# Nanobody variants against a bacterial DUF3568 family protein

Target, a DUF3568 family protein: MPGIRDTVTSRYERPMDQVLNSAREVLSRTGTLTGDDVVNNAVSAKIDNRNVWVTVAEVEPLVTEVKVRVRSSRGTGDQAMAAEIDKQIALGLVVTP

Starting nanobody (VHH), numbered sequentially rather than by an antibody scheme: QVQLVESGGGMVQPGGSLRLSCAASGFTFGDYFMSWVRRAPGKGPEWVSSITEDGGFTLYADSVKGRFTISRDNAKNTLYLQMNSLKPEDTALYYCAKLNLEGGRPSADWGQGTQVTVSS

Folding the sequences together gives this model.
Amino acid sequence: MPGIRDTVTSRYERPMDQVLNSAREVLSRTGTLTGDDVVNNAVSAKIDNRNVWVTVAEVEPLVTEVKVRVRSSRGTGDQAMAAEIDKQIALGLVVTP
Amino acid sequence: QVQLVESGGGMVQPGGSLRLSCAASGFTFGDYFMSWVRRAPGKGPEWVSSITEDGGFTLYADSVKGRFTISRDNAKNTLYLQMNSLKPEDTALYYCAKLNLEGGRPSADWGQGTQVTVSS
Repeated sequence: MPGIRDTVTSRYERPMDQVLNSAREVLSRTGTLTGDDVVNNAVSAKIDNRNVWVTVAEVEPLVTEVKVRVRSSRGTGDQAMAAEIDKQIALGLVVTP
Repeated sequence: QVQLVESGGGMVQPGGSLRLSCAASGFTFGDYFMSWVRRAPGKGPEWVSSITEDGGFTLYADSVKGRFTISRDNAKNTLYLQMNSLKPEDTALYYCAKLNLEGGRPSADWGQGTQVTVSS
């Protein structure tokens, strides 16, 4: 299937609530939040001219999977920016308190 | 032994400019994602900007977009932050950060920080 690569997936040995909070902070400080769904563990934002979606899930005790998806307003994927956001989320886990 | 040494801070008036440097040693600098993080008085740490290993992609906190520019010189093992149009709210201790992701366990190495003070 012809597709646009737009997603980065990582796993971090951190509680899911910490990872979600880090994602929220990253998106809030780099752009404008467009969604904050604590029920489905997802946050989204517009950063520059890109739409960003982050979802988190506990896949093992104290192991959280993060998926970062980035697309332009024209639907073009941006996997490089998704990787950057993912690393920002990871950095947020070590700068928190 | 990882070492990060920030420099270039100082006191400036609003609207002024400063260029911060972070000298890195003890690791292969060009292999690592690097960031600037600041801590203002009475606040927790705030991410400012990041740059990819080869310098090809940069990202900025919304509060500094258009005013700050991150760059790196991998041949000199140095990270830079050019800060223009400085505001009083930019007053903070600025740190260079090396992100480590070994085994899915995020950690960071930090420098001592360099103080930036923006006041009349």

Every structure and outcome here is a computed prediction, not a measurement.

Mutant 1. With S107Y, predicted binding holds steady. The binder's S107, in CDR3, only grazes target V94, and tyrosine does the same despite its much larger ring. Neighbouring P106 gains a contact with V94, to no evident benefit. The starting sequence remains the best design so far.

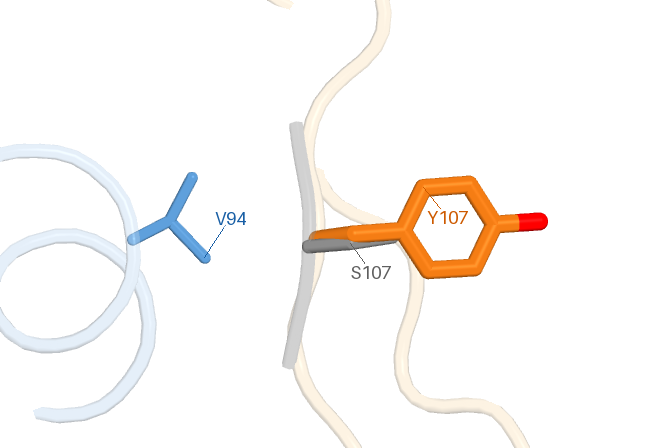
S107Y beside target V94, with the old side chain in gray, the new one in orange and the target in blue. These views use one predicted model apiece and draw its polar contacts as dashes; the description keeps to bonds found in a majority of the models.

Mutant 2. Bottom line on S50G: improved binding is predicted. This CDR2 serine hydrogen-bonds to target Q88, whereas glycine only brushes Q88 and E84 on the same helix. Binder S35 now bonds to Q88 instead, and binder R39 and Y95 reach target P97. Binder P45 and W110 leave target V95, and binder E53 loses its salt bridge to target K87. Removing the side chain may let the helix settle more comfortably against the nanobody. S50G is carried forward.

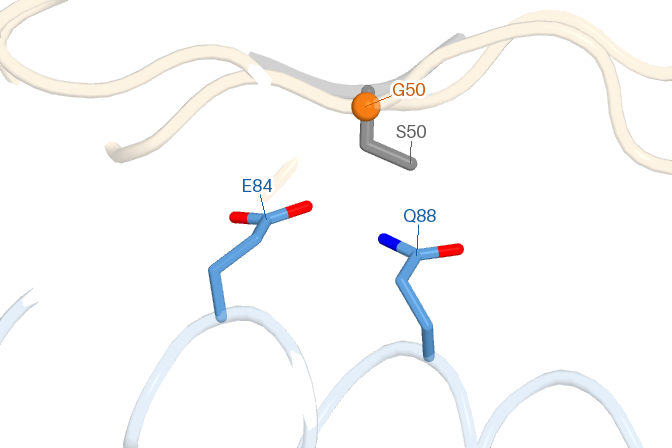
S50G with target E84 and Q88.

Mutant 3. Looking at S107Q today. Predicted call: essentially no effect on binding. Like serine and tyrosine, glutamine at this CDR3 position hardly reaches target V94, which suggests a tolerant spot on the rim. Binder L101 picks up a contact with target A90, but the mutation is not kept.

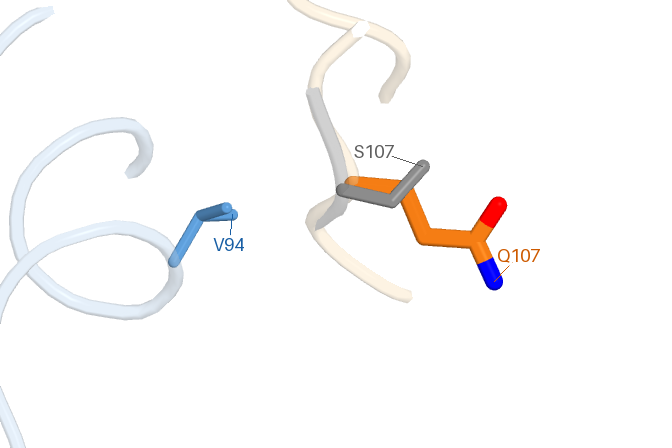
S107Q next to target V94.

Mutant 4. With F33R, the binder is expected to bind much less tightly. In CDR1, F33 lies against target A83, E84 and K87. Arginine still meets A83 and K87 and forms a salt bridge with E84. That pairing probably cannot replace a flat, nonpolar ring on the helix, and it brings a positive charge near K87. F33 stays.

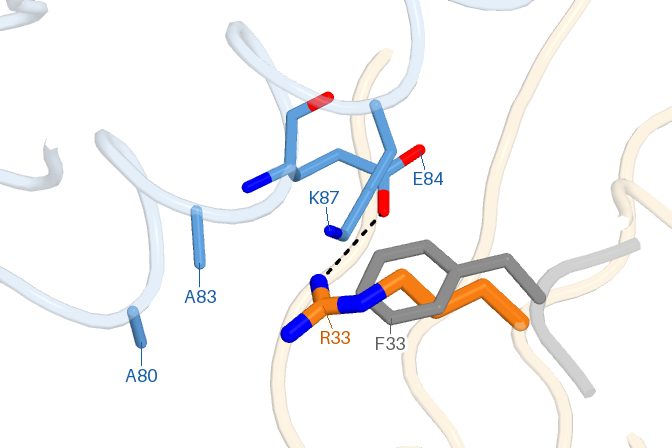
F33R with target A80, A83, E84 and K87.

Mutant 5. Against this target, S35E is predicted to be a worse binder than the best design so far. The CDR1 serine hydrogen-bonds to target Q88. Glutamate gives up that bond and places a negative charge close to target E84, making repulsion a likely cause. Binder L59 also loses contact with target T30. S35 is retained.

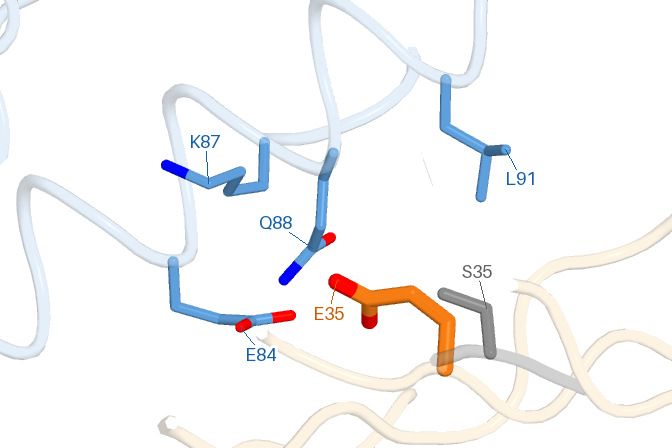
S35E among target E84, K87, Q88 and L91.

Mutant 6. L99M vs. the best design so far: much weaker in the prediction. L99, in CDR3, rests on target K87, A90 and L91. Methionine touches the same residues, and binder W47 even gains target L91, so the contacts do not explain the drop. Branched leucine may fit this patch better than a more flexible, unbranched chain. L99 stays.

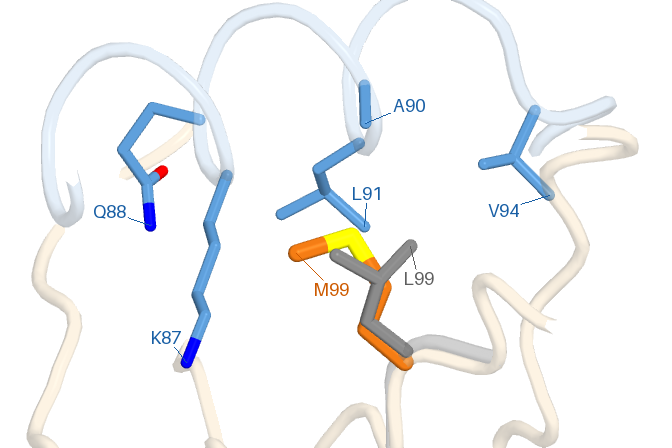
L99M with target K87, Q88, A90, L91 and V94.

Mutant 7. With L99V, modelled binding weakens. The shorter valine keeps target L91 but no longer reaches K87 or A90, and a new contact from binder L101 to A90 does not make up the difference. Taken with methionine, this suggests that the site needs leucine's reach and shape as well as its hydrophobicity. The mutation is dropped.

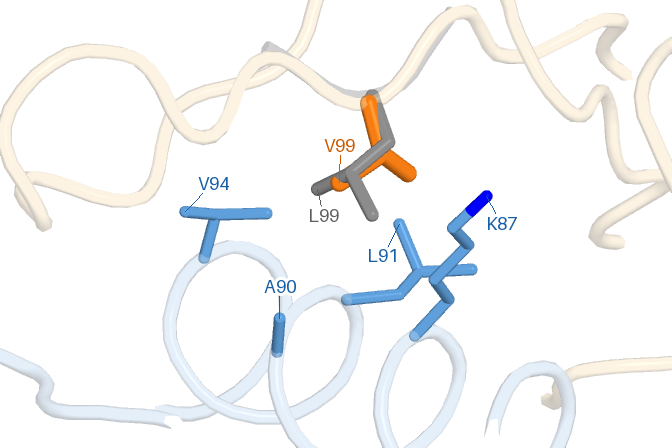
L99V with target K87, A90, L91 and V94.

Mutant 8. With L101I, the binder is expected to bind more tightly. Both side chains at this CDR3 position sit against target Y12 and K87, so the gain has no obvious source in the contacts. Isoleucine branches closer to the backbone and may steady the loop or fit more snugly between the target's strand and helix. L101I joins S50G in the best design so far.

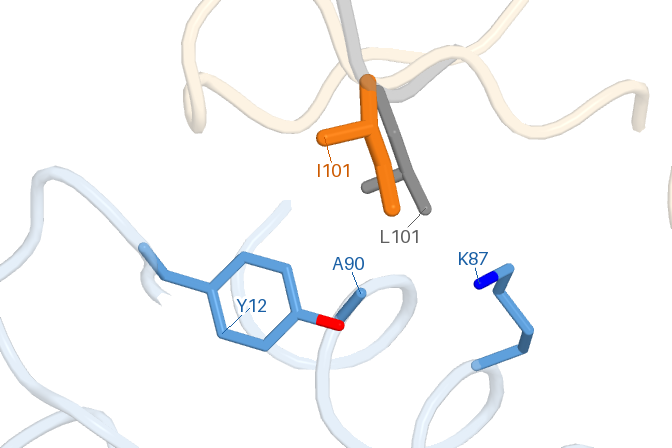
L101I with target Y12, K87 and A90.

Mutant 9. For this target, T52S is computed to be about as good a binder as the best design so far. The CDR2 threonine skims target A80 and E84, while serine skims only E84. The missing methyl group seems to contribute little. T52 is left in place.

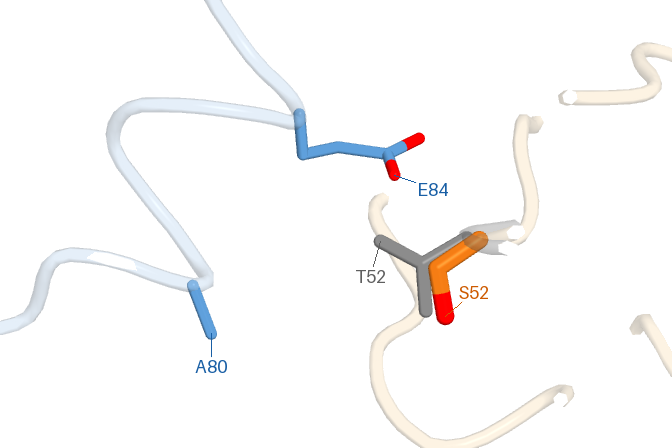
T52S near target A80 and E84.

Mutant 10. G50S vs. the best design so far: predicted to be far weaker. Putting serine back in CDR2 restores its hydrogen bond to target Q88 and the salt bridge from binder E53 to target K87, while binder F57 loses target A80. The result agrees with mutant 2: room for the helix appears to matter more here than these polar contacts. G50 stays.

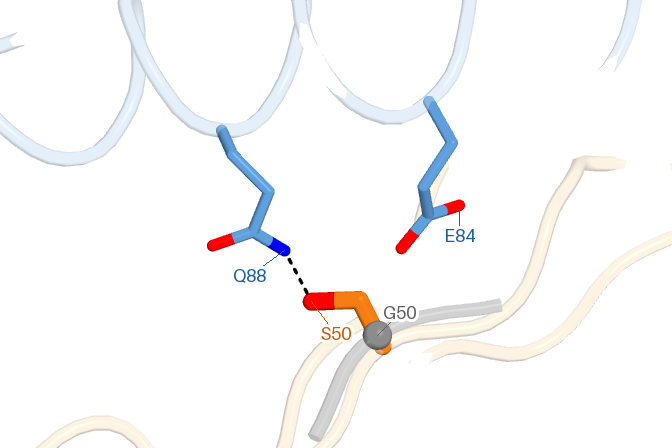
G50S with target E84 and Q88.

Mutant 11. With F33L, predicted binding weakens sharply. Leucine keeps this CDR1 position in contact with target E84 and K87, and binder P106 gains target R14, so no lost partner accounts for the result. An aromatic face plausibly covers the hydrocarbon stems of E84 and K87 better than leucine can. F33 is retained.

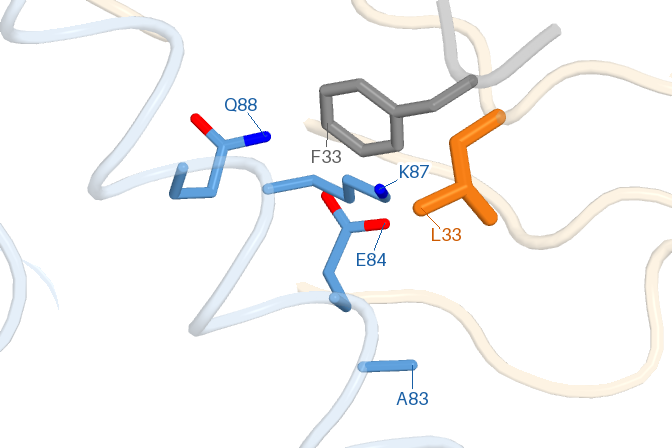
F33L with target A83, E84, K87 and Q88.

Mutant 12. Bottom line on L59R: much poorer predicted binding. In CDR2, L59 leans on target T30 and E84. Arginine keeps both and adds a hydrogen bond to T30 and salt bridges to target D48 and E84. Elsewhere, target K87 pairs with binder E53 and loses binder I101. The new polar contacts may not repay the cost of fitting a long, charged side chain into the interface and stripping away its water. L59 stays.

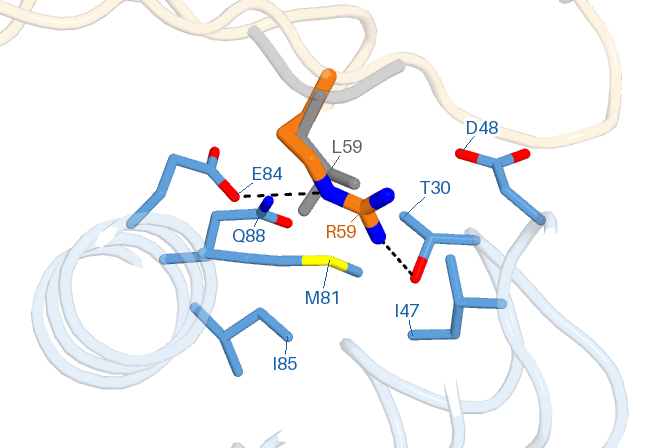
L59R among target T30, I47, D48, M81, E84, I85 and Q88.

Mutant 13. Looking at F57T today. Predicted call: enhances binding. The CDR2 phenylalanine contacts target A80, M81 and E84, while threonine keeps A80 and M81 and lets go of E84. With no new contact to credit, one possibility is that the ring crowds this part of the helix or screens E84 from water. F57T is carried forward with S50G and L101I.

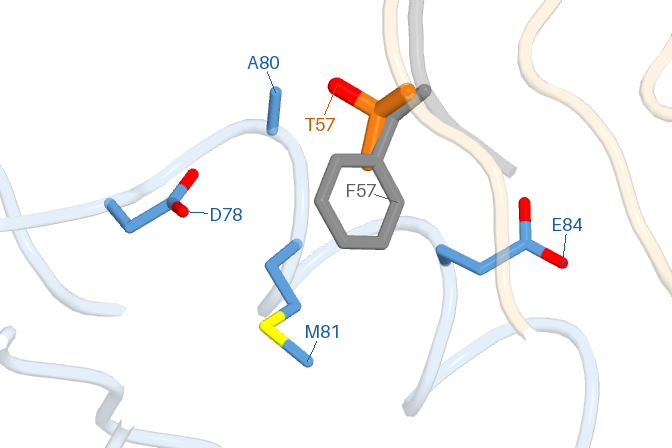
F57T with target D78, A80, M81 and E84.

Mutant 14. With I51Y, the binder is expected to bind about as tightly. The backbone of I51, in CDR2, hydrogen-bonds to target E84, whereas tyrosine makes no lasting target contact. Binder F33 also loses E84, and binder S35 loses its bond to target Q88. In exchange, binder R39, T52 and E53 engage target T96, E84 and K87, respectively. These shifts may roughly cancel, and I51 stays.

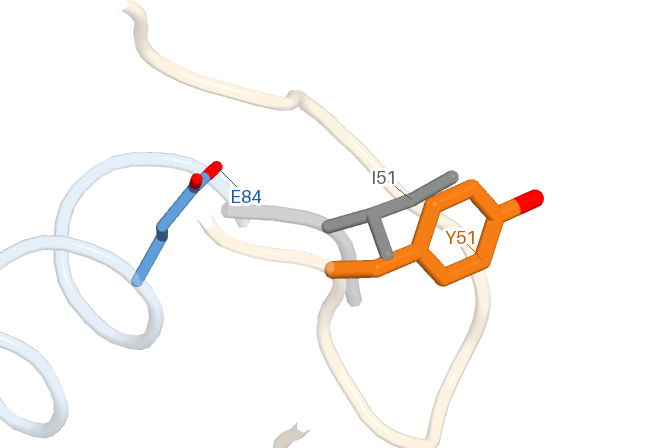
I51Y beside target E84.

Mutant 15. Against this target, T57S is modelled as a binder on a par with the best design so far. Serine at this CDR2 position holds target A80 but loses M81. Binder T52 gains target E84, and binder L59 moves from target T30 to I85. Either small hydroxyl side chain seems to serve, consistent with phenylalanine being too bulky here. T57 is kept.

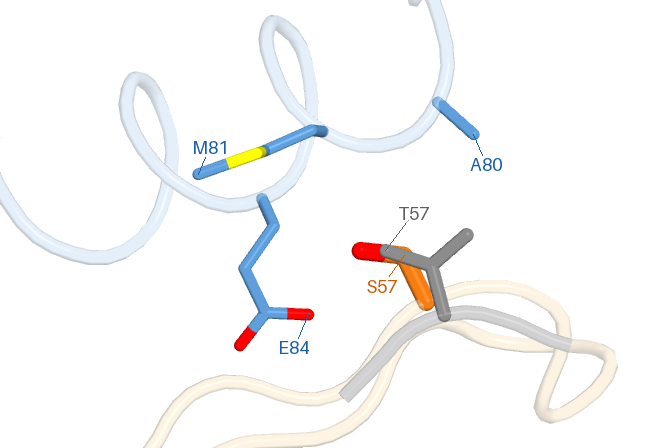
T57S with target A80, M81 and E84.

Mutant 16. A108D vs. the best design so far: far weaker by prediction. The CDR3 alanine lightly touches target L91 and V94. The mutant cannot be placed reliably on the target, so its contacts are unknown. A carboxylate beside these nonpolar residues would plausibly be costly, though that is inferred from the earlier structure. A108 stays.

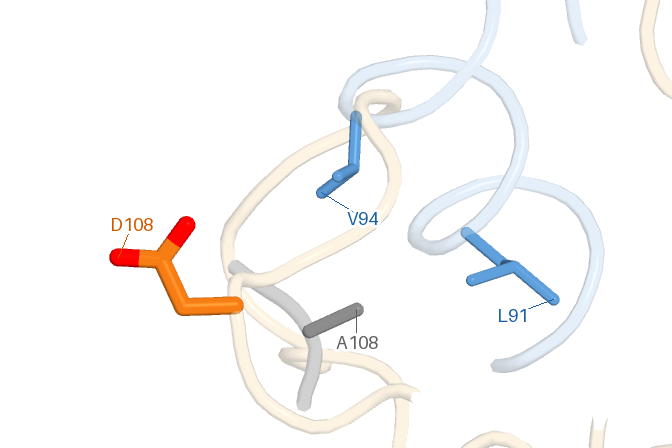
A108D laid onto the earlier design's pose, with target L91 and V94.

Mutant 17. With F33I, computed binding falls steeply. Isoleucine keeps target E84 and K87 but loses the contact that the CDR1 ring makes with A83. Arginine, leucine and isoleucine all fare badly here, which points to a need for phenylalanine's broad, flat shape. The mutation is not kept.

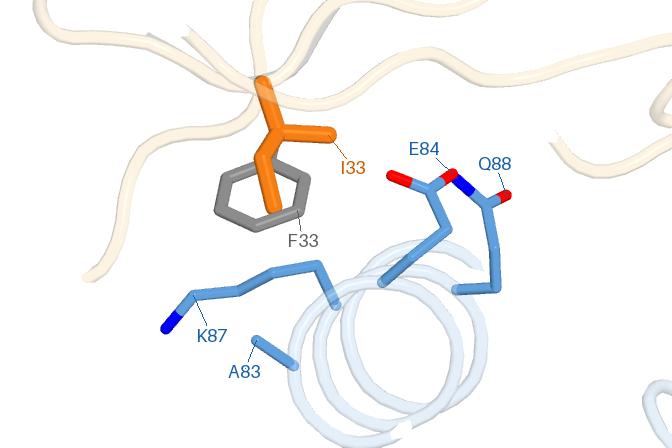
F33I with target A83, E84, K87 and Q88.

The best design overall is mutant 13, which carries S50G, F57T and L101I. It is predicted to bind far better than the start, and its interface is modelled with confidence.

Final sequence: QVQLVESGGGMVQPGGSLRLSCAASGFTFGDYFMSWVRRAPGKGPEWVSGITEDGGTTLYADSVKGRFTISRDNAKNTLYLQMNSLKPEDTALYYCAKLNIEGGRPSADWGQGTQVTVSS

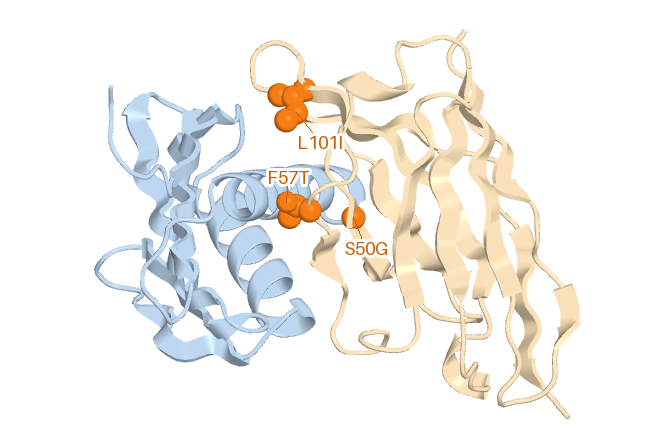
The final complex, with the target in pale blue, the binder in pale orange and the side chains that differ from the start as orange spheres.

The predictions favor a binder that fits closely along the target helix from A80 to V94. The clearest preferences are for phenylalanine at binder position 33, over target A83, E84 and K87, and leucine at 99, over target K87, A90 and L91. They also favor leucine over arginine at 59, against target T30 and E84, and isoleucine at 101, against target Y12 and K87. Around these, small binder residues do best: glycine at 50, serine at 35, threonine or serine at 57, and alanine at 108. Binder positions 51, 52 and 107 tolerate the mutations tried.

Other contacts are modelled but untested by mutation. In the framework, W47 meets target R29, T30 and Q88, D62 bonds to the backbone of target R29, and K65 pairs with target D48. In CDR3, G104 and R105 hold target E13 through a backbone hydrogen bond and a salt bridge, while P106 rests on target Y12, A90 and L93.

The predictions argue against introducing charge at binder positions 33, 35, 59 or 108, even where a salt bridge forms. They also disfavor serine at 50, and treating other hydrophobic residues as interchangeable with F33 or L99. On this surface, they favor a side chain of well-matched size and shape over one that simply adds polar contacts.